Student: The target is an endonuclease, with this sequence: MPSKPRRARGAAAKPAAGKIVRKAVQKLDKPIVRVTGPDHSLPTKVIQVQRRDFHATSQFRRKMAALKKLSDEGKLYKATNPVERDKNLTDGYKERIRQKIWDKYWPHDKDLANRLSERLSSYHPDHVWELQLGGPDTVDNLKLLHGRTNTDIGSQIWGQIQTLPDGTPIRIEVVD

The starting binder is: MSEILEKVLKSDDETARQLVIDYVDNGGLTDEIKKVFEEFGVDEEDIEFVRMIYLGDKEFFKKFIKRLREVIQ

Modelled complex:
Amino acid sequence: MPSKPRRARGAAAKPAAGKIVRKAVQKLDKPIVRVTGPDHSLPTKVIQVQRRDFHATSQFRRKMAALKKLSDEGKLYKATNPVERDKNLTDGYKERIRQKIWDKYWPHDKDLANRLSERLSSYHPDHVWELQLGGPDTVDNLKLLHGRTNTDIGSQIWGQIQTLPDGTPIRIEVVD
Amino acid sequence: MSEILEKVLKSDDETARQLVIDYVDNGGLTDEIKKVFEEFGVDEEDIEFVRMIYLGDKEFFKKFIKRLREVIQ
């Protein structure tokens, strides 16, 4: 599971409210105003992401190298919550990889196909440029990442940015 | 011979496994490593997911490293 800000608070459109006053609920149609990039009038926040012993080390380093590059380019910022996320993109990404494993290996090595499919379950479709840091919700921004490594990186980032104003420019330092 | 291949030859199986995983995860790909992937049916286009799935499979890794050492020599 990505460790992005949880849209579970998307329960803001609770069914109980809809049952009480239908017209009043419809009049509360206010769009969320979203930042679209760093707001350079705000002080930059430097955050640190630390490698931990339970991380898949090479995958931590790959993920953080990509984020560090974006940081050096000045692209990272605190995104407006809730982030917009299409669950079908991440589910579809992983399903396409599963289909490749079946199509390619099942005819010739069923044991390998089964083992790879089982291993896939421990990986997440990860937004390389984190949505909480302004990343796009697109297939081009997805790669598989070891699930436990993914969850921890996201939690470390969220813990350091969740109280910042939207648009706060973010720089990342990697503690390896 | 490249440095990664020399290290693979000098290392025991578990060390060689970790060396290759780290190298490929960081974008490394020698002709020898690519050839062995292709012998196992992994096209260059699939390398993105291979380094996270296939090399982590211990049964696949045993066959892969054995073959890689043969190809280096």
């Amino acid at each position: 599971m990505p460790s992005k800000p949880r849209r579970a608070r998307g329960a803001a459109a609770k069914p109980a409210a809809g049952k009480i006053v239908r017209k009043a609920v419809q009049k509360l149609d206010k769009p969320i105003v979203r930042v679209t990039g760093p707001d350079h009038s705000l002080p930059t926040k430097v955050i640190q992401v630390q490698r931990r012993d339970f991380h898949a080390t090479s995958q931590f380093r790959r993920k953080m190298a990509a984020l560090k590059k974006l940081s050096d380019e000045g692209k990272l910022y605190k995104a407006t919550n809730p982030v917009e996320r299409d669950k079908n993109l991440t589910d579809g990404y992983k399903e396409r990889i599963r289909q490749k494993i079946w199509d390619k290996y099942w005819p010739h090595d069923k044991d390998l196909a089964n083992r790879l499919s089982e291993r896939l379950s421990s990986y997440h479709p990860d937004h390389v440029w984190e949505l909480q840091l302004g990343g796009p919700d697109t297939v081009d921004n997805l790669k598989l990442l070891h699930g436990r490594t993914n969850t921890d990186i996201g939690s470390q980032i969220w813990g350091q940015i969740q109280t910042l104003p939207d648009g706060t420019p973010i720089r990342i330092e990697v503690v390896d | 011979m490249s440095e990664i291949l020399e290290k693979v030859l000098k290392s025991d199986d578990e060390t060689a496994r970790q060396l290759v995983i780290d190298y490929v995860d960081n974008g490394g790909l020698t002709d020898e490593i690519k050839k062995v992937f292709e012998e196992f049916g992994v096209d260059e286009e699939d390398i993105e997911f291979v380094r996270m799935i296939y090399l982590g499979d211990k049964e696949f890794f045993k066959k892969f490293i054995k073959r890689l050492r043969e190809v280096i020599q």

None of these binders has been made or tested, so every structure and binding effect here is computed rather than measured.

How would p.Phe49Tyr change the binder's engagement with the target?

Tutor: It is predicted to strengthen engagement, and becomes the running best. In binder helix 4, Phe49 lies against the target's Ile97 and Lys100. Tyrosine keeps the Ile97 contact and trades Lys100 for target Tyr93, suggesting that this spot accommodates a polar group.

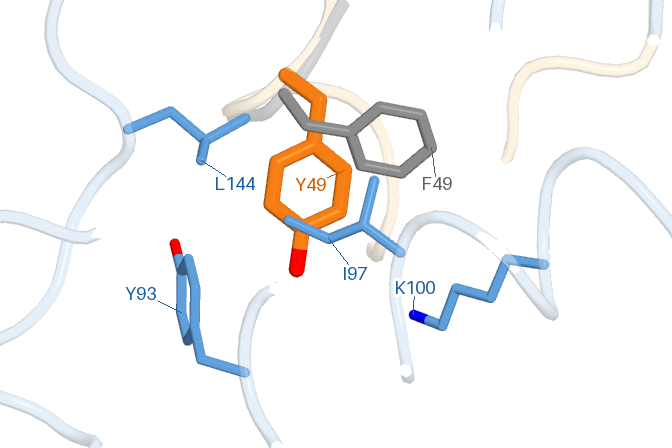
The p.Phe49Tyr site, with the old side chain gray, the new one orange, and target Tyr93, Ile97, Lys100 and Leu144 blue. In every panel, a dashed line is a polar contact in that particular model; only those that persist from model to model count as bonds in the text.

Student: Is it true, as my colleague expects, that the p.Met52Ser variant binds more poorly than the running best?

Tutor: No, it is predicted to bind more strongly, and is carried forward. Binder Met52, in helix 4, rests against target Gln59 and Tyr123, whereas serine hydrogen-bonds to Gln59. A small polar side chain may suit these polar neighbours better.

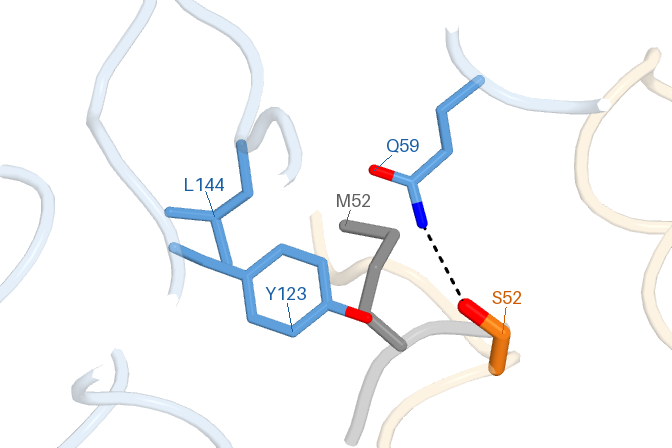
The p.Met52Ser site beside target Gln59, Tyr123 and Leu144.

Student: Is the interaction likely to be reinforced by p.Asp22Thr?

Tutor: No, it is predicted to stay about the same, so the running best stands. Either residue at this helix 2 position only grazes target Ser58, which may be why the choice matters little.

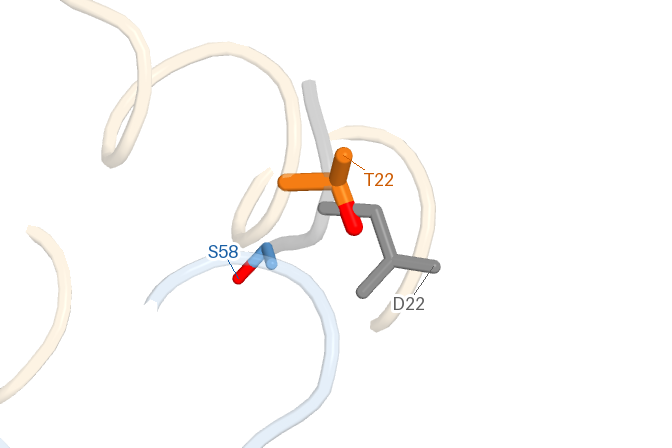
The p.Asp22Thr site beside target Ser58.

Student: Tell me whether the p.Asp25Leu variant gains or loses predicted affinity.

Tutor: It loses a great deal of predicted affinity and is set aside. Binder Asp25, in helix 2, sits against target Ser58 and hydrogen-bonds to it. Leucine's side chain cannot make that bond, a plausible cause, though the variant has no reliably modelled placement to inspect.

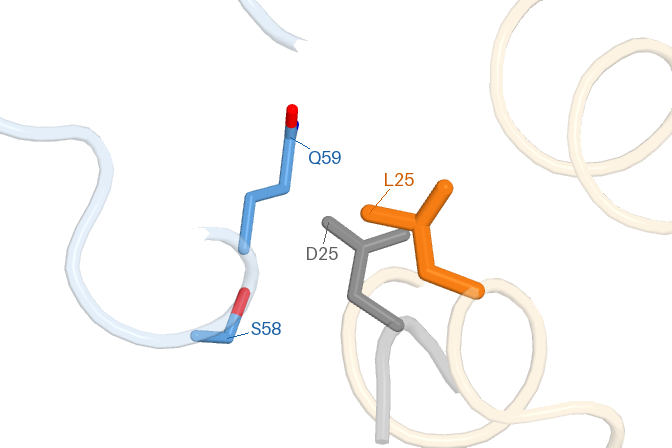
The p.Asp25Leu site with target Ser58 and Gln59.

Student: How would p.Ile53Val change engagement?

Tutor: Modelled engagement is essentially unchanged, and isoleucine stays. From binder helix 4, Ile53 nestles among target Leu116, Arg119, Leu120 and Tyr123. The shorter valine reaches all but Leu116, apparently preserving enough nonpolar contact.

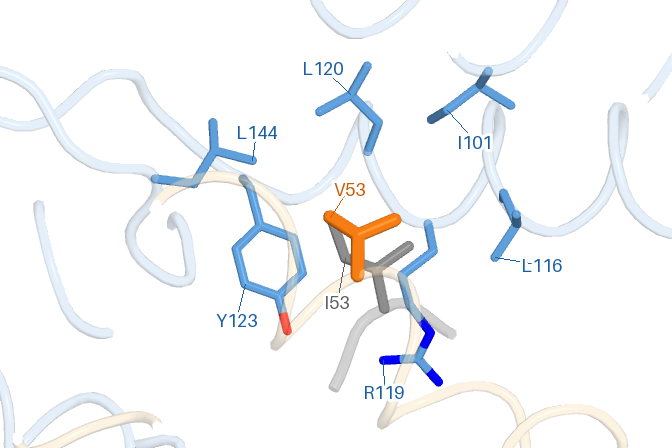
The p.Ile53Val site among target Leu116, Arg119, Leu120 and Tyr123.

Student: My colleague expects p.Tyr49Asp to bind more poorly than the running best. What is your opinion?

Tutor: It is predicted to bind far more strongly, and becomes the running best. Binder Tyr49 leans on target Ile97. Aspartate instead fits against target Tyr93, Lys143 and Leu144, hydrogen-bonding to Tyr93 and the Leu144 backbone. I infer that a short carboxylate, accepting hydrogen bonds near a positive lysine, is worth more here than an aromatic ring.

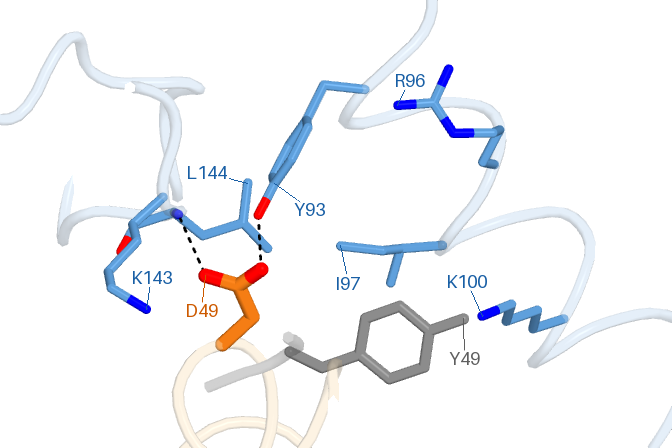
The p.Tyr49Asp site with target Tyr93, Ile97, Lys143 and Leu144.

Student: Are p.Glu45Gln, p.Ile53Asp and p.Glu59Asp together likely to reinforce the interaction?

Tutor: No, they are predicted to undermine it severely, and none is kept. In the running best, Glu45 in helix 4 forms a salt bridge with target Lys100, Glu59 in helix 5 forms one with target Arg115, and Ile53 lies against target Arg119, Leu120 and Tyr123. Putting a charge into that largely nonpolar contact could be costly, as could neutralizing or shortening the glutamates. The variant's binding arrangement is uncertain, and the blame cannot be divided.

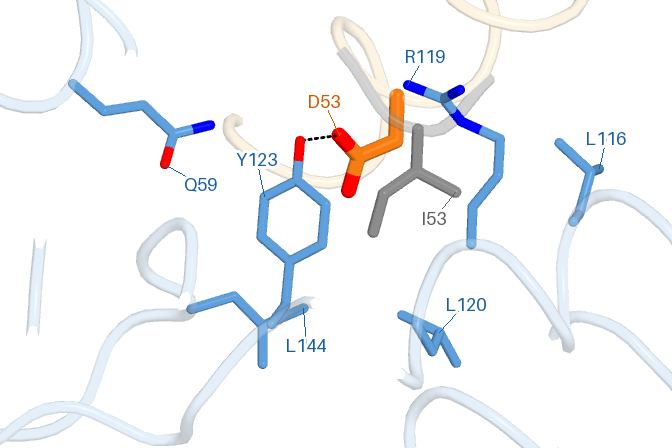
The p.Ile53Asp site among target Leu116, Arg119, Leu120 and Tyr123.

Student: Tell me whether p.Asp49Thr gains or loses computed affinity.

Tutor: Computed affinity falls sharply, so aspartate stays. Threonine touches target Tyr93 and Ile97 but lacks the hydrogen bonds to Tyr93 and the Leu144 backbone. Being small and polar seems insufficient here.

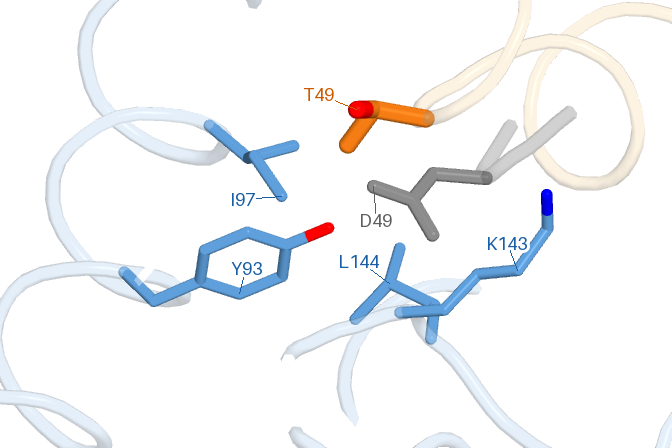
The p.Asp49Thr site with target Tyr93, Ile97, Lys143 and Leu144.

Student: What would p.Glu6Lys do to engagement?

Tutor: It weakens predicted engagement and is dropped. Neither residue at this helix 1 position makes lasting contact with the target, so local contacts do not explain the result. Elsewhere, binder Asp43 and Glu45 lose their salt bridges to target Lys100. Making the binder less negative might reduce its attraction to this basic surface.

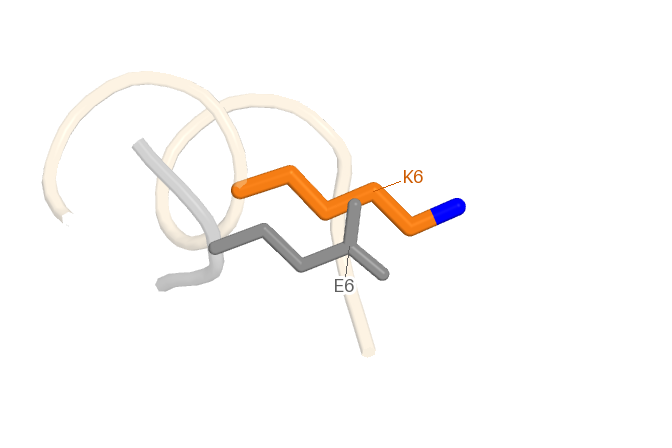
The p.Glu6Lys site, with no target residue near enough to draw.

Student: Is my colleague right to expect poorer binding from p.Asp49Trp than from the running best?

Tutor: Yes, predicted binding is far poorer, and the variant is discarded. Tryptophan lies against target Ile97 and Lys100, much as the original phenylalanine does. Its large ring apparently cannot make up for aspartate's hydrogen bonds to target Tyr93 and Leu144.

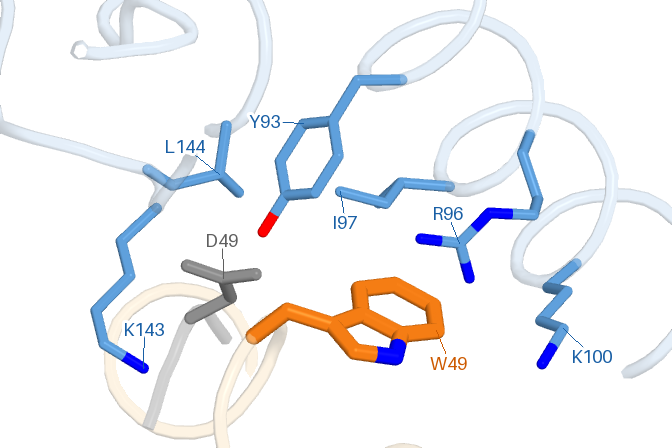
The p.Asp49Trp site with target Tyr93, Ile97, Lys100 and Leu144.

Student: Is p.Asp49Val likely to reinforce the interaction?

Tutor: No, the modelled interaction is greatly undermined, and aspartate remains. Valine contacts only target Ile97. Since it is close to aspartate in size, the missing carboxylate is a likelier explanation than bulk.

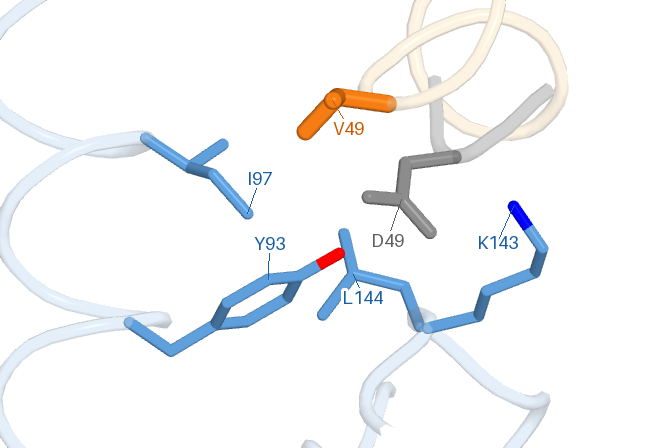
The p.Asp49Val site with target Tyr93, Ile97, Lys143 and Leu144.

Student: Does the p.Val50Tyr variant gain or lose predicted affinity?

Tutor: It loses predicted affinity, so valine stays. Binder Val50, in helix 4, touches target Ile97, and tyrosine reaches Lys100 as well. However, binder Asp43 loses its salt bridge to that lysine, and binder Asp49 no longer sits snugly against target Tyr93. The larger ring may disturb its neighbours.

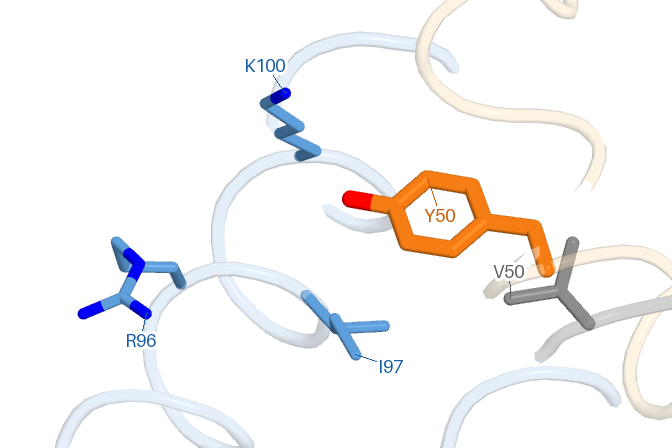
The p.Val50Tyr site beside target Arg96, Ile97 and Lys100.

Student: How would p.Gly56Glu change engagement?

Tutor: It weakens computed engagement and is not kept. Binder Gly56, in helix 4, only brushes target Arg119. Glutamate adds a salt bridge and a backbone hydrogen bond to Arg119, plus a hydrogen bond to target Tyr123. Those gains do not explain the outcome, but losses elsewhere may outweigh them, including the links from binder Asp43 to target Lys100 and from binder Glu48 to target Arg62.

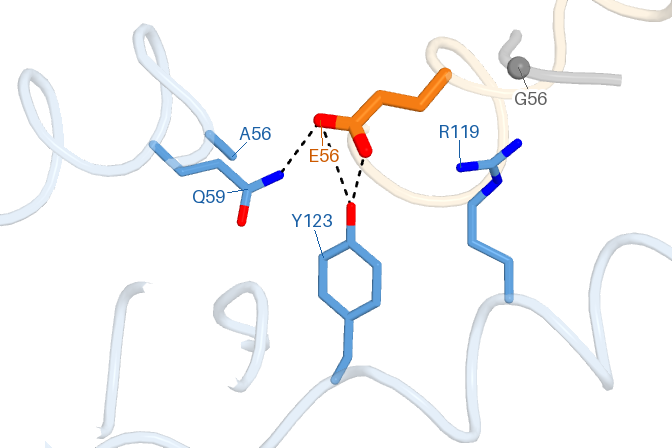
The p.Gly56Glu site with target Ala56, Gln59, Arg119 and Tyr123.

Student: Would p.Phe40Thr bind more poorly than the running best, as my colleague thinks?

Tutor: Yes, the prediction agrees, and phenylalanine stays. Either residue at this helix 3 position hydrogen-bonds through its backbone to target Tyr105, so that contact offers no explanation. Binder Glu48 loses its links to target Arg62 and Lys143, hinting at an indirect shift in how the binder sits.

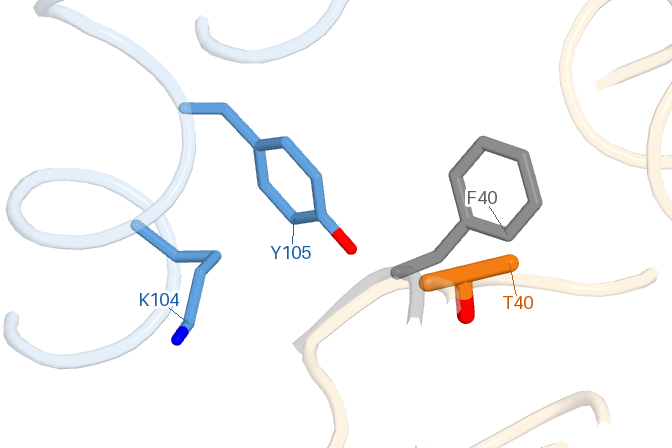
The p.Phe40Thr site beside target Lys104 and Tyr105.

Student: Is the interaction likely to be reinforced by combining p.Asp25Gln, p.Glu48Arg and p.Phe60Val?

Tutor: No, it is predicted to remain much as it is, and the running best is unchanged. Binder Gln25 still touches target Ser58, without aspartate's hydrogen bond. In helix 4, Arg48 gives up glutamate's salt bridge to target Lys143 and its backbone hydrogen bond to target Arg62. In helix 5, Val60 keeps phenylalanine's contact with target Leu112. Each effect may be small, or they may offset one another.

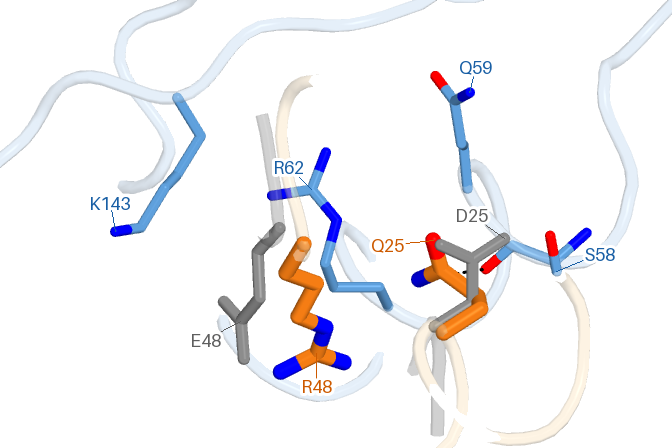
The p.Asp25Gln and p.Glu48Arg sites with target Ser58, Gln59, Arg62 and Lys143.

Student: Tell me whether the variant with p.Tyr23His, p.Glu48Ser and p.Arg51Ala gains or loses predicted affinity.

Tutor: It gains a great deal of predicted affinity and becomes the running best. Binder position 23, in helix 2, has no persistent target contact before or after. Binder Ser48 keeps the backbone hydrogen bond to target Arg62 and replaces the salt bridge to target Lys143 with a hydrogen bond. In helix 4, Ala51 makes no stable contact but removes a positive charge close to Arg62, which now pairs with binder Asp25. Relief of repulsion is plausible, though no substitution can be credited alone.

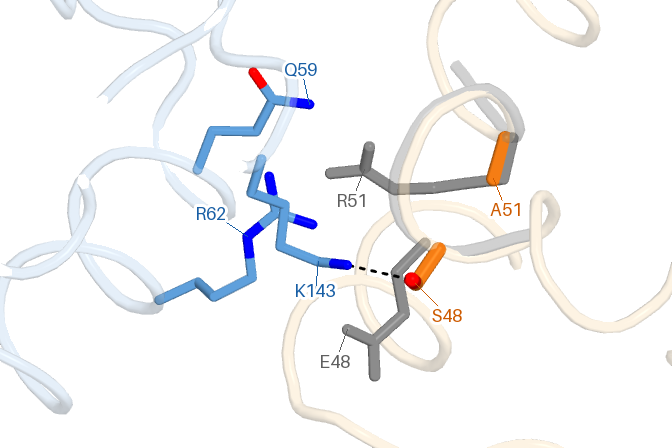
The p.Glu48Ser and p.Arg51Ala sites with target Gln59, Arg62 and Lys143.

Student: How would p.Gly41His, p.Asp49Phe and p.Gly56Glu together change engagement?

Tutor: They greatly weaken predicted engagement, and none is kept. In a binder loop, His41 loses glycine's backbone hydrogen bond to target Lys104. Binder Phe49 merely skims target Tyr93, Lys143 and Leu144, giving up aspartate's hydrogen bonds and salt bridge. Binder Glu56 gains hydrogen bonds to target Arg119 and Tyr123. The single substitutions at 49 and 56 make both positions suspects, but this variant cannot separate the effects.

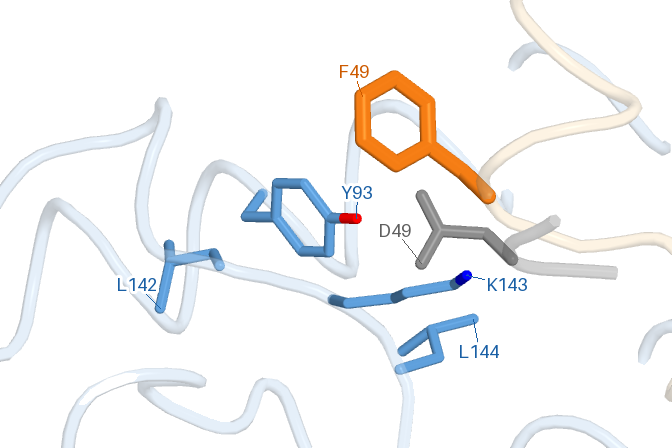
The p.Asp49Phe site with target Tyr93, Leu142, Lys143 and Leu144.

Student: Which design is best overall?

Tutor: The one carrying p.Tyr23His, p.Glu48Ser, p.Phe49Asp, p.Arg51Ala and p.Met52Ser, which is predicted to bind far more strongly than the starting binder.

Its sequence is: MSEILEKVLKSDDETARQLVIDHVDNGGLTDEIKKVFEEFGVDEEDISDVASIYLGDKEFFKKFIKRLREVIQ

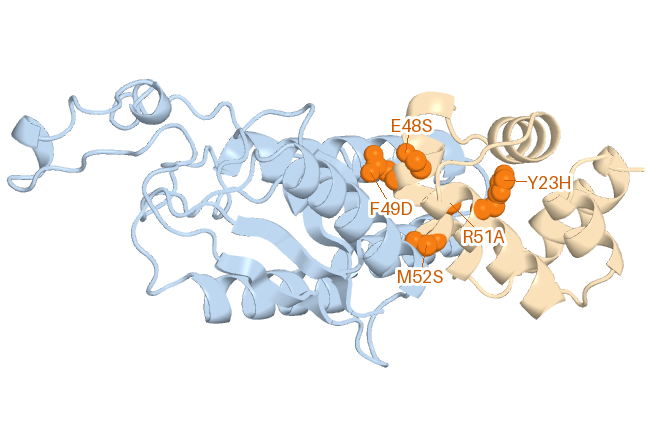
The whole final complex, with the target pale blue, the binder pale orange, and side chains that differ from the start as orange spheres.

Student: What does this target want from a binder?

Tutor: The predictions favor an acidic face centred on helix 4, beside a nonpolar patch. The clearest preference is aspartate at binder position 49, engaging target Tyr93, Lys143 and the Leu144 backbone. In the best design, binder Asp43, Glu45 and Asp46 meet the target's cluster of Arg96, Lys100 and Lys104, while binder Asp57 and Glu59 pair with target Arg115, though none of these is varied alone.

For nonpolar contact, the predictions favor a compact valine at binder position 50 against target Ile97, and isoleucine or valine at 53 near target Leu120. Binder Tyr54, never varied, covers target Ile101, Tyr105 and Leu116. Near target Ser58 and Gln59, they favor a polar residue at binder position 25 and serine at 52. Binder Ser48 and Ala51 are supported only as a set with His23.

They argue against aromatic residues, valine or threonine in place of binder Asp49, and against leucine at 25, tyrosine at 50 and, less certainly, a charge at 53. Lysine at 6 and threonine at 40 also fare worse, perhaps indirectly. So does glutamate at 56, which suggests judging any new salt bridge by what happens across the rest of the interface.